# A nanobody against an ArnR1-like winged helix-turn-helix protein

This site asks a binder to cover aromatic and aliphatic side chains while satisfying the acids, bases and exposed backbone among them. Burying a greasy group tends to pay, but burying a polar one without a partner has a cost. The target is an ArnR1-like winged helix-turn-helix domain-containing protein, possibly just one domain of it, from Candidatus Lokiarchaeota archaeon. Nothing here is measured: all structures and outcomes come from computation.

Target: MEKTAHDPSEKDKETLLSFRYLLGEMGIQMLVAIYRGANTKTAIQLLSGVPMSCVIGRLPVLLNLNLVYQTQEEYHVTEKGIQFLKVTDQD

Starting nanobody: QVQLQESGGGLVQPGGSLRLSCAASGFTISDKLLRWYRQAPGEEREFVAFISSSDDITNYADSVKGRFTISRDNGKNTLYLQMNSLKPEDTAVYFCVAVLSEPIESWGQGTQVTVSS

Predicted complex (target, then binder):
Amino acid sequence: MEKTAHDPSEKDKETLLSFRYLLGEMGIQMLVAIYRGANTKTAIQLLSGVPMSCVIGRLPVLLNLNLVYQTQEEYHVTEKGIQFLKVTDQD
Amino acid sequence: QVQLQESGGGLVQPGGSLRLSCAASGFTISDKLLRWYRQAPGEEREFVAFISSSDDITNYADSVKGRFTISRDNGKNTLYLQMNSLKPEDTAVYFCVAVLSEPIESWGQGTQVTVSS
Repeated sequence: MEKTAHDPSEKDKETLLSFRYLLGEMGIQMLVAIYRGANTKTAIQLLSGVPMSCVIGRLPVLLNLNLVYQTQEEYHVTEKGIQFLKVTDQD
Repeated sequence: QVQLQESGGGLVQPGGSLRLSCAASGFTISDKLLRWYRQAPGEEREFVAFISSSDDITNYADSVKGRFTISRDNGKNTLYLQMNSLKPEDTAVYFCVAVLSEPIESWGQGTQVTVSS
């Protein structure tokens, strides 16, 4: 029994890919910024180029999809978020 | 009970190298997302690098890419940061972080790296 890592199943990959429609281009740009180390709303805005009103509006979507998690006022990518970026070739 | 302990910091000249170690106790790192952060005096904490739990996917801050390498040794339960071509702006306290169960994190105490001539 392999416990260290599990590749996403084909169904899990399809589910992850479908999140593109919920996130949109701006949501994906924000997730890429968080992946690269932008942990605050201001840093996400600056690195992603997404307007602050959209950052504020899309962060709940990223959190609800469990692509990021929050500690106080900082946002961090989850393992699921990393896998989403991998399967969508967003690095 | 759950602990991370950094070591390997010190004073080094510009252009030099250091390897930081982060030994974990009370849990195994093999299935954890692991990160390095740094904080210089009077500045906000800065992301340096992470390594994912499953595919060993790594990522780096632009400021260190090509110079720093994150790695883990599951047999020693230890996370590493190899820092090459060090610059004065790399001077900071370096922290290792393990994501135990999102959003629960464990942080080390930090190790000082000083790059100065």

Numbering runs sequentially along each chain and follows no antibody scheme. On the target, Y35, E79, I82, Q83 and K86 lie in helices, Y69, E74, H76 and V77 in strands, and T78 in a loop. Replacements are always in the binder. Each mutant is made from and compared with the reference, the best design so far, which is initially the starting nanobody.

## The surface around target I82

What does L33H do in CDR1?

Prediction: The calculation strongly disfavors it. Binder L33 rests against target I82, whereas the histidine mutant has no reliable binding pose. A polar ring is probably a poor partner for this hydrocarbon surface.

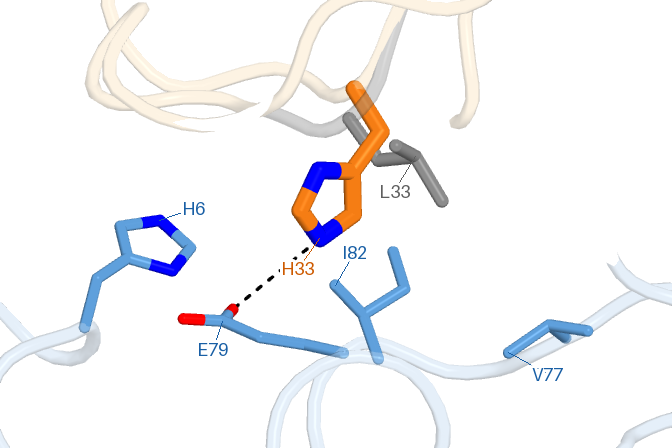
L33H is shown near target V77, E79 and I82, with the old side chain gray, the new one orange and target residues blue. Each close-up shows one of several predicted models, with close polar atoms joined by dashes; a bond that most other predictions lack is treated as absent in the text.

How does I57F fare in CDR2?

Prediction: It is computed to be very unfavorable. Binder I57 lies against target I82 and K86, and with phenylalanine the complex becomes uncertain. Both residues are hydrophobic, so the ring's size or shape may be the difficulty.

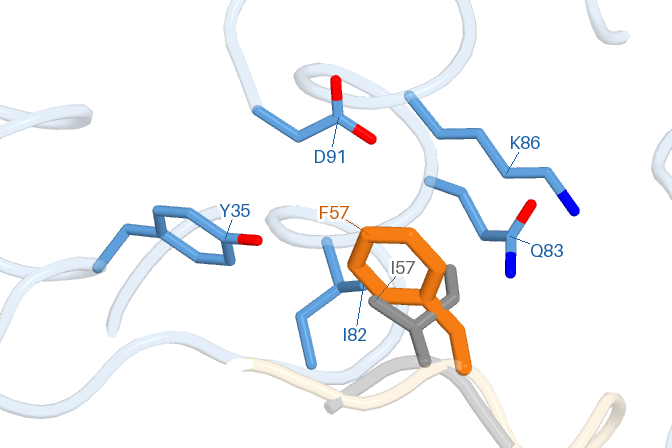
I57F is shown with target Y35, I82 and K86.

## The target's strands and neighboring helices

What follows from R35I/S54L, in CDR1 and CDR2?

Prediction: The pair is strongly disfavored, with no dependable pose. Binder R35 hydrogen-bonds to target Y69 and the V77 backbone and leans on H76, while binder S54 hydrogen-bonds to target Q83. Neither new side chain can form such bonds, but their separate effects are unknown.

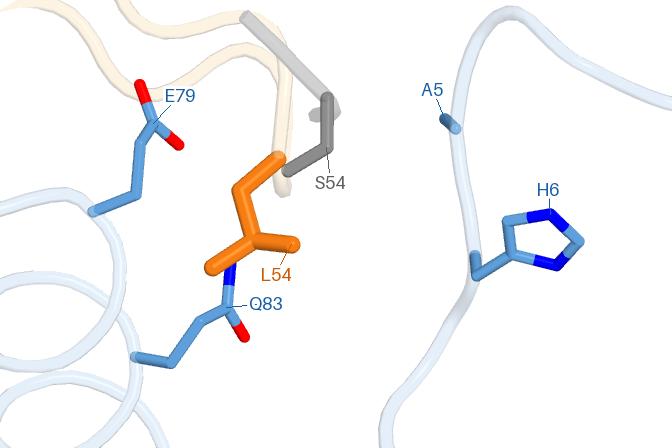
S54L is overlaid on the reference pose near target E79 and Q83.

How is N59T/E105D, in CDR2 and CDR3, judged?

Prediction: The calculation goes heavily against it. Binder N59 touches target Y35 and hydrogen-bonds to its backbone, and binder E105 both touches and hydrogen-bonds to target Y69. The mutant cannot be placed with confidence. Both replacements stay polar but have less reach, which could matter at either position.

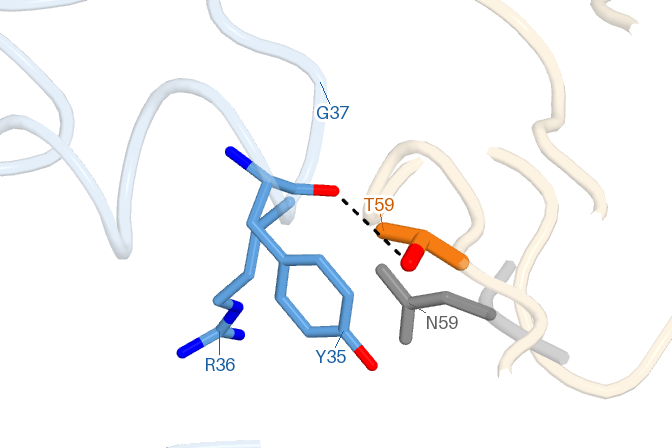
N59T is shown beside target Y35, R36 and G37.

What is the effect of P103R in CDR3?

Prediction: This replacement is computed to be highly unfavorable. Binder P103 sits against target Y69, and arginine yields no settled arrangement. Proline offers a compact surface and restrains the backbone, so losing it may loosen the loop.

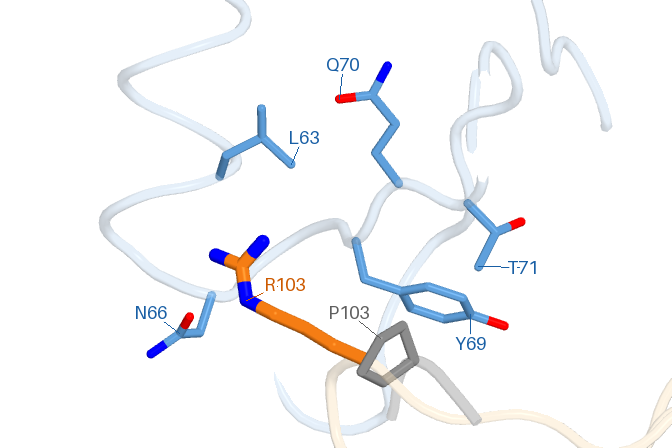
P103R is shown near target N66, Y69 and Q70.

And V99Y/P103E, both in CDR3?

Prediction: Together they are strongly disfavored. Binder V99 and P103 both lie against target Y69, and the mutant's position is unresolved. The larger ring might crowd the site, or the loss of proline might suffice.

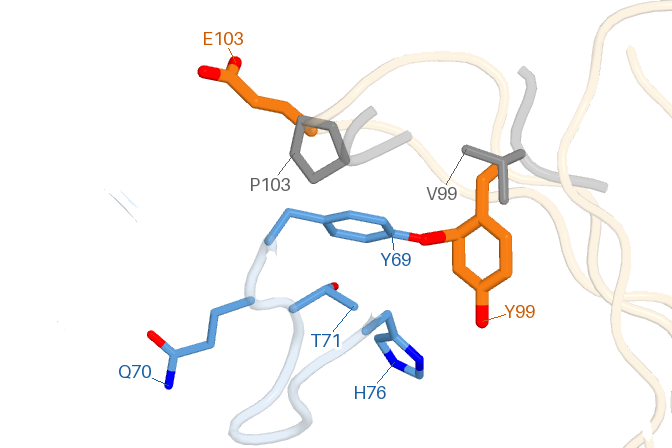
V99Y/P103E is shown with target Y69, T71 and H76.

What comes of S53Y/E102Y, in CDR2 and CDR3?

Prediction: The computed result is very unfavorable. Binder S53 hydrogen-bonds to target E79 through both side chain and backbone. Binder E102 contacts target Y69 and T78 and hydrogen-bonds to the E79 backbone. No trustworthy pose emerges with the tyrosines, either of which may be too bulky here.

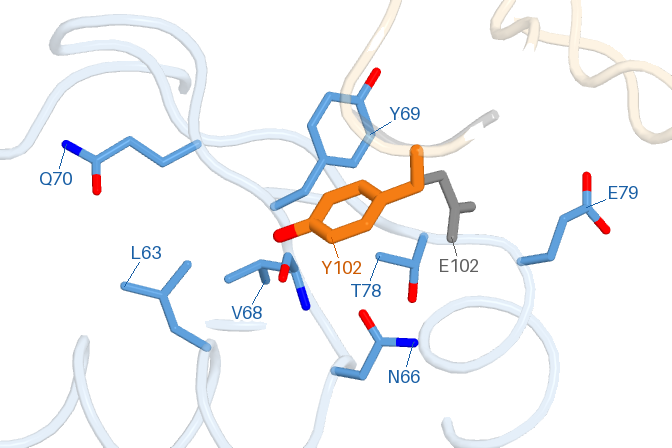
E102Y is overlaid on the reference pose near target Y69, T78 and E79.

## The binder's loops and the edges of the site

How does S30N in CDR1 compare?

Prediction: The calculation is essentially indifferent, and the reference stays. Neither serine nor asparagine makes a lasting contact with the target. Elsewhere, the salt bridge from binder framework R45 to target E74 disappears, which suggests it contributes little.

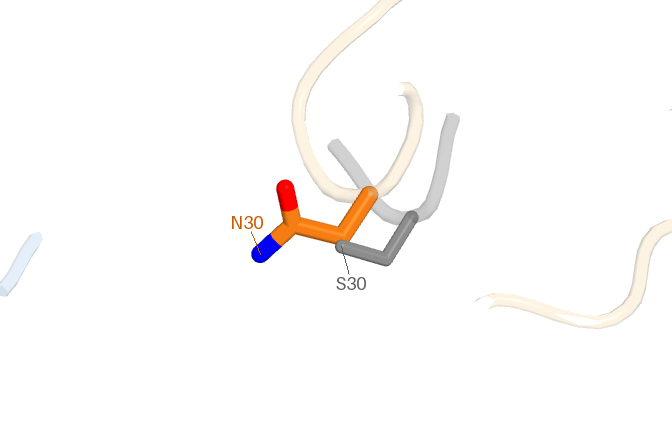
S30N is shown with no target residue close enough to draw.

What about R35L/E102T, in CDR1 and CDR3?

Prediction: This mutant is heavily disfavored and has no convincing pose. Leucine cannot supply binder R35's hydrogen bonds to target Y69 and V77. Threonine may be too short to reach the target E79 backbone as binder E102 does. Either loss could be responsible.

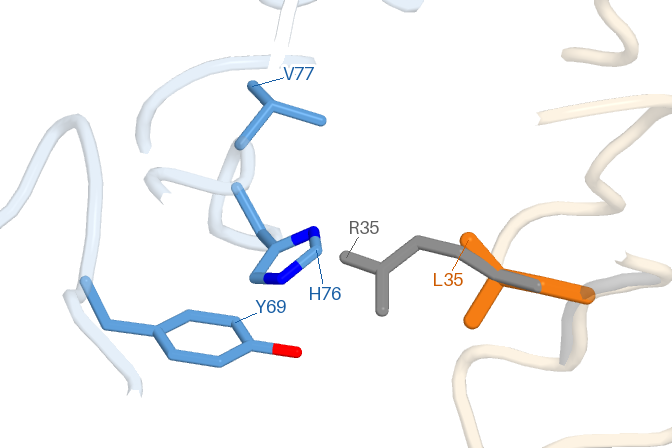
R35L is overlaid on the reference pose beside target Y69, H76 and V77.

What does S54I do in CDR2?

Prediction: It is favored by the calculation and becomes the reference. The serine's hydrogen bond to target Q83 gives way to isoleucine packing against target E79 and Q83. Binder L33 now touches E79 too, and binder S52 hydrogen-bonds to E79 and meets target I82, while the R45 salt bridge drops out.

Polar side chains have carbon stems, and covering these may be worth more than the serine's bond. In hindsight, the earlier R35I/S54L result may owe more to losing arginine, although leucine is never tried alone.

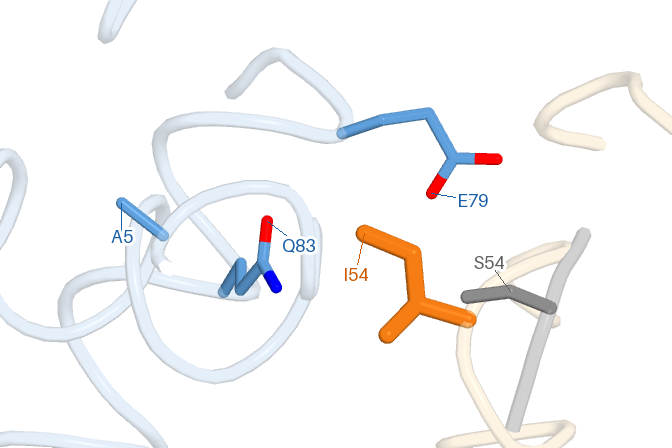
S54I is shown beside target E79 and Q83.

## Target Y69 and the helix bearing E79

How does P103K fare in CDR3 of this reference?

Prediction: It is computed to be strongly unfavorable. Where binder P103 meets target Y69, lysine leaves the complex poorly defined. Like arginine and glutamate, it is charged and flexible, so proline's compact, rigid ring seems to matter.

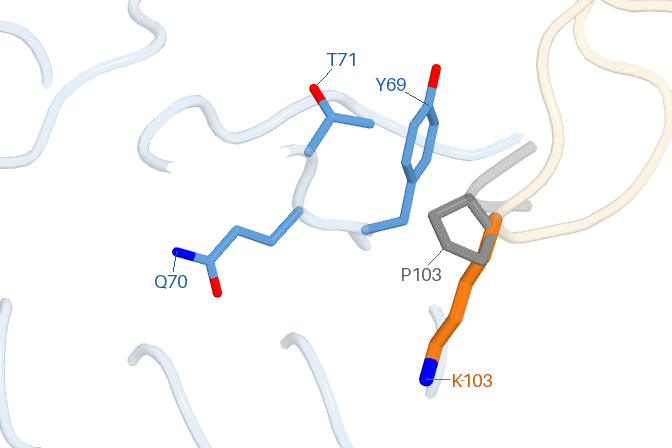
P103K is shown near target Y69, Q70 and T71.

What is the result of L33I in CDR1?

Prediction: The calculation disfavors it, though less severely than it does histidine. Isoleucine keeps contact with target E79 and I82 and adds T78, but lacks the backbone hydrogen bond that L33 makes to E79 in the reference. Binder I54 gains a backbone bond to E79 but leaves target Q83, and binder S52 loses its bond to E79. Branching nearer the backbone may shift how the neighboring loops sit.

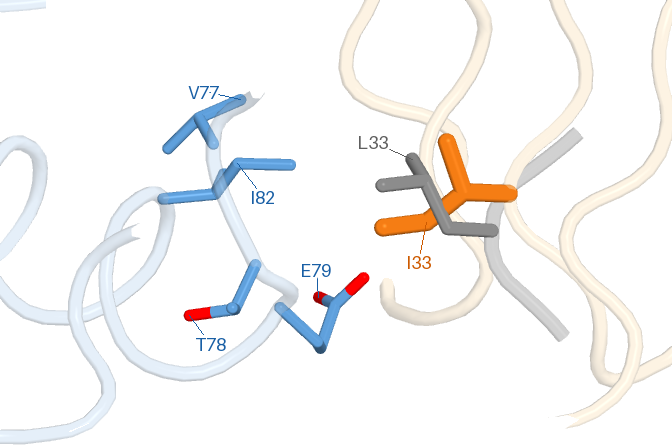
L33I is shown with target T78, E79 and I82.

How is S52Y in CDR2 judged?

Prediction: It is strongly disfavored. Binder S52 hydrogen-bonds to target E79 and nestles against I82, whereas the tyrosine mutant has no reliable placement. There is probably too little room for a ring.

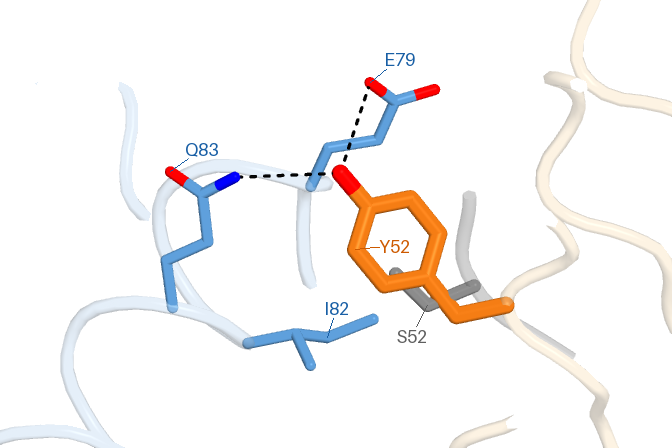
S52Y is shown near target E79, I82 and Q83.

What follows from R35Y/F50W, in CDR1 and CDR2?

Prediction: The pair is computed to be very unfavorable, and its pose is uncertain. Binder F50 fits against target Y35 and I82, where tryptophan would need more space. Tyrosine is unlikely to reproduce binder R35's bonds to both target Y69 and V77. The two effects cannot be separated.

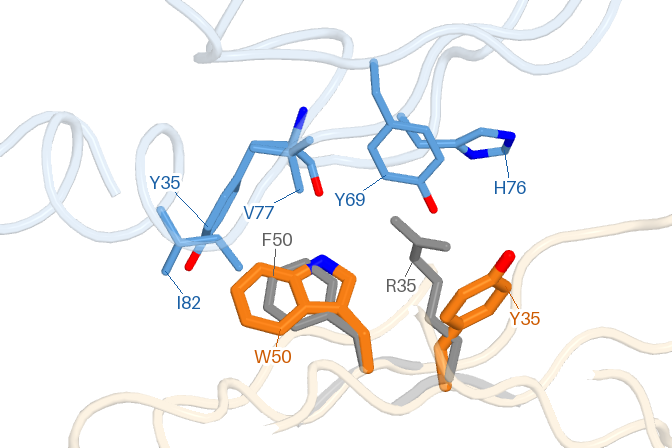
R35Y/F50W is overlaid on the reference pose with target Y35, Y69, H76, V77 and I82.

What comes of S53A/I54K in CDR2?

Prediction: The calculation favors this mutant, which becomes the reference. Binder A53 gives up serine's side-chain hydrogen bond to target E79, but keeps the backbone bond and packs against that residue. Binder K54 retains contact with target Q83 and, in place of packing on E79, hydrogen-bonds through its backbone to both E79 and Q83. Binder L33 and S52 lose their packing and hydrogen bond to E79, respectively.

Lysine forms no salt bridge in the model, so the gain may come from a better-seated backbone. Neither replacement can be credited alone.

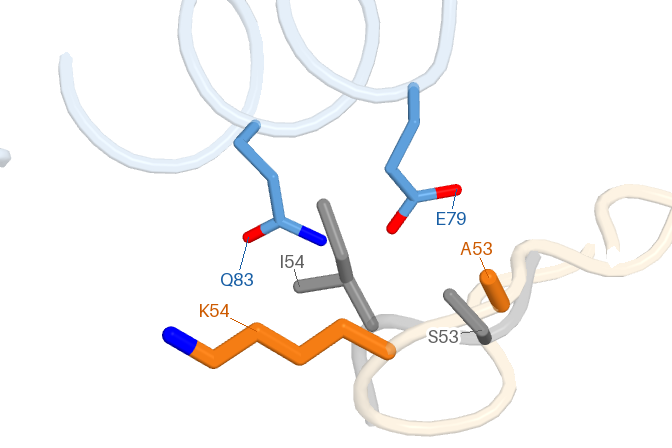
S53A/I54K is shown beside target E79 and Q83.

What does E102L do in CDR3?

Prediction: The outcome is computed to be highly unfavorable, with no dependable pose. Leucine might cover target Y69 and T78, but its side chain cannot make binder E102's hydrogen bond to the target E79 backbone. Together with the tyrosine and threonine mutants, this suggests a need for a well-placed acceptor.

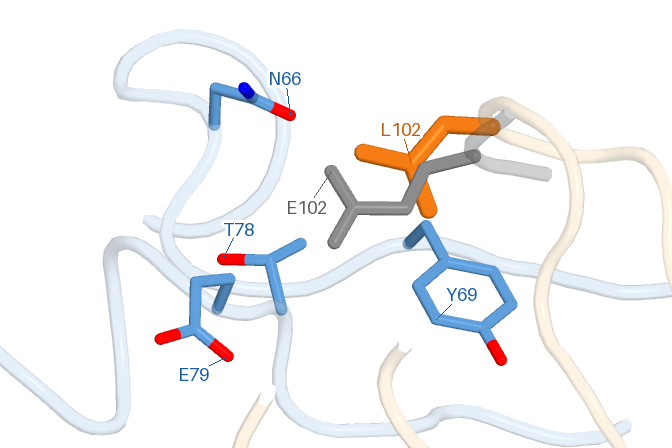
E102L is overlaid on the reference pose near target Y69, T78 and E79.

How does S52V/I57E fare in CDR2?

Prediction: The calculation strongly disfavors it and cannot place it confidently. Binder S52 and I57 both touch target I82, and I57 also meets K86. Valine may crowd the serine's niche, or glutamate may bring charge against I82 at a cost that nearby K86 cannot offset.

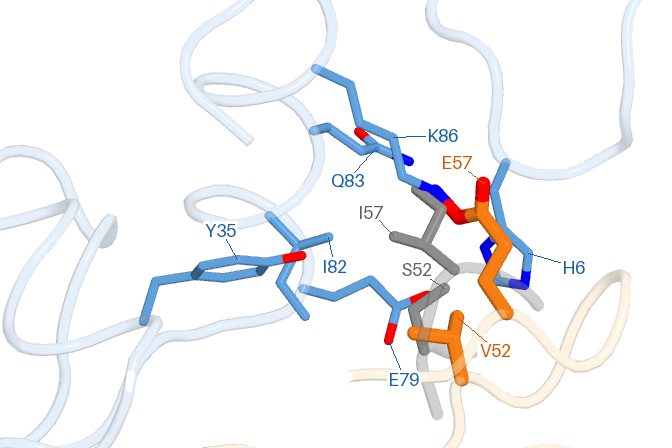
S52V/I57E is shown with target E79, I82 and K86.

## The whole interface

The best design overall is the S53A/I54K mutant, which differs from the start by S53A/S54K. It is strongly favored over the starting nanobody by the calculation, although its predicted interface is only moderately confident.

Final nanobody: QVQLQESGGGLVQPGGSLRLSCAASGFTISDKLLRWYRQAPGEEREFVAFISAKDDITNYADSVKGRFTISRDNGKNTLYLQMNSLKPEDTAVYFCVAVLSEPIESWGQGTQVTVSS

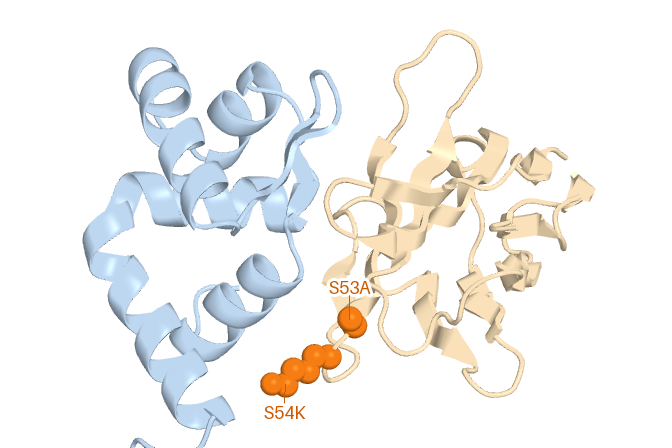
The final complex is shown with the target pale blue, the binder pale orange and side chains that differ from the start as orange spheres.

Around target I82, the predictions favor closely fitted hydrophobic residues, binder L33, F50 and I57, with a small serine at 52. At target Y69 they favor compact V99 and P103, alongside hydrogen bonds from R35 and E105. Exposed target backbone at Y35, V77 and E79 is met by the polar side chains of binder N59, R35 and E102, although the evidence for N59 and R35 comes only from paired replacements. Binder Y37 at target H76, F47 at R36 and G37, and the D55 salt bridge to K86 persist but are untested.

The room for predicted improvement lies at binder 53 and 54, facing target E79 and Q83. Here the calculation favors a small residue followed by one with enough carbon to pack, with the backbone supplying hydrogen bonds. It argues against adding aromatic bulk beside I82, exchanging P103 for a charged residue, or replacing backbone-binding polar groups with hydrocarbon.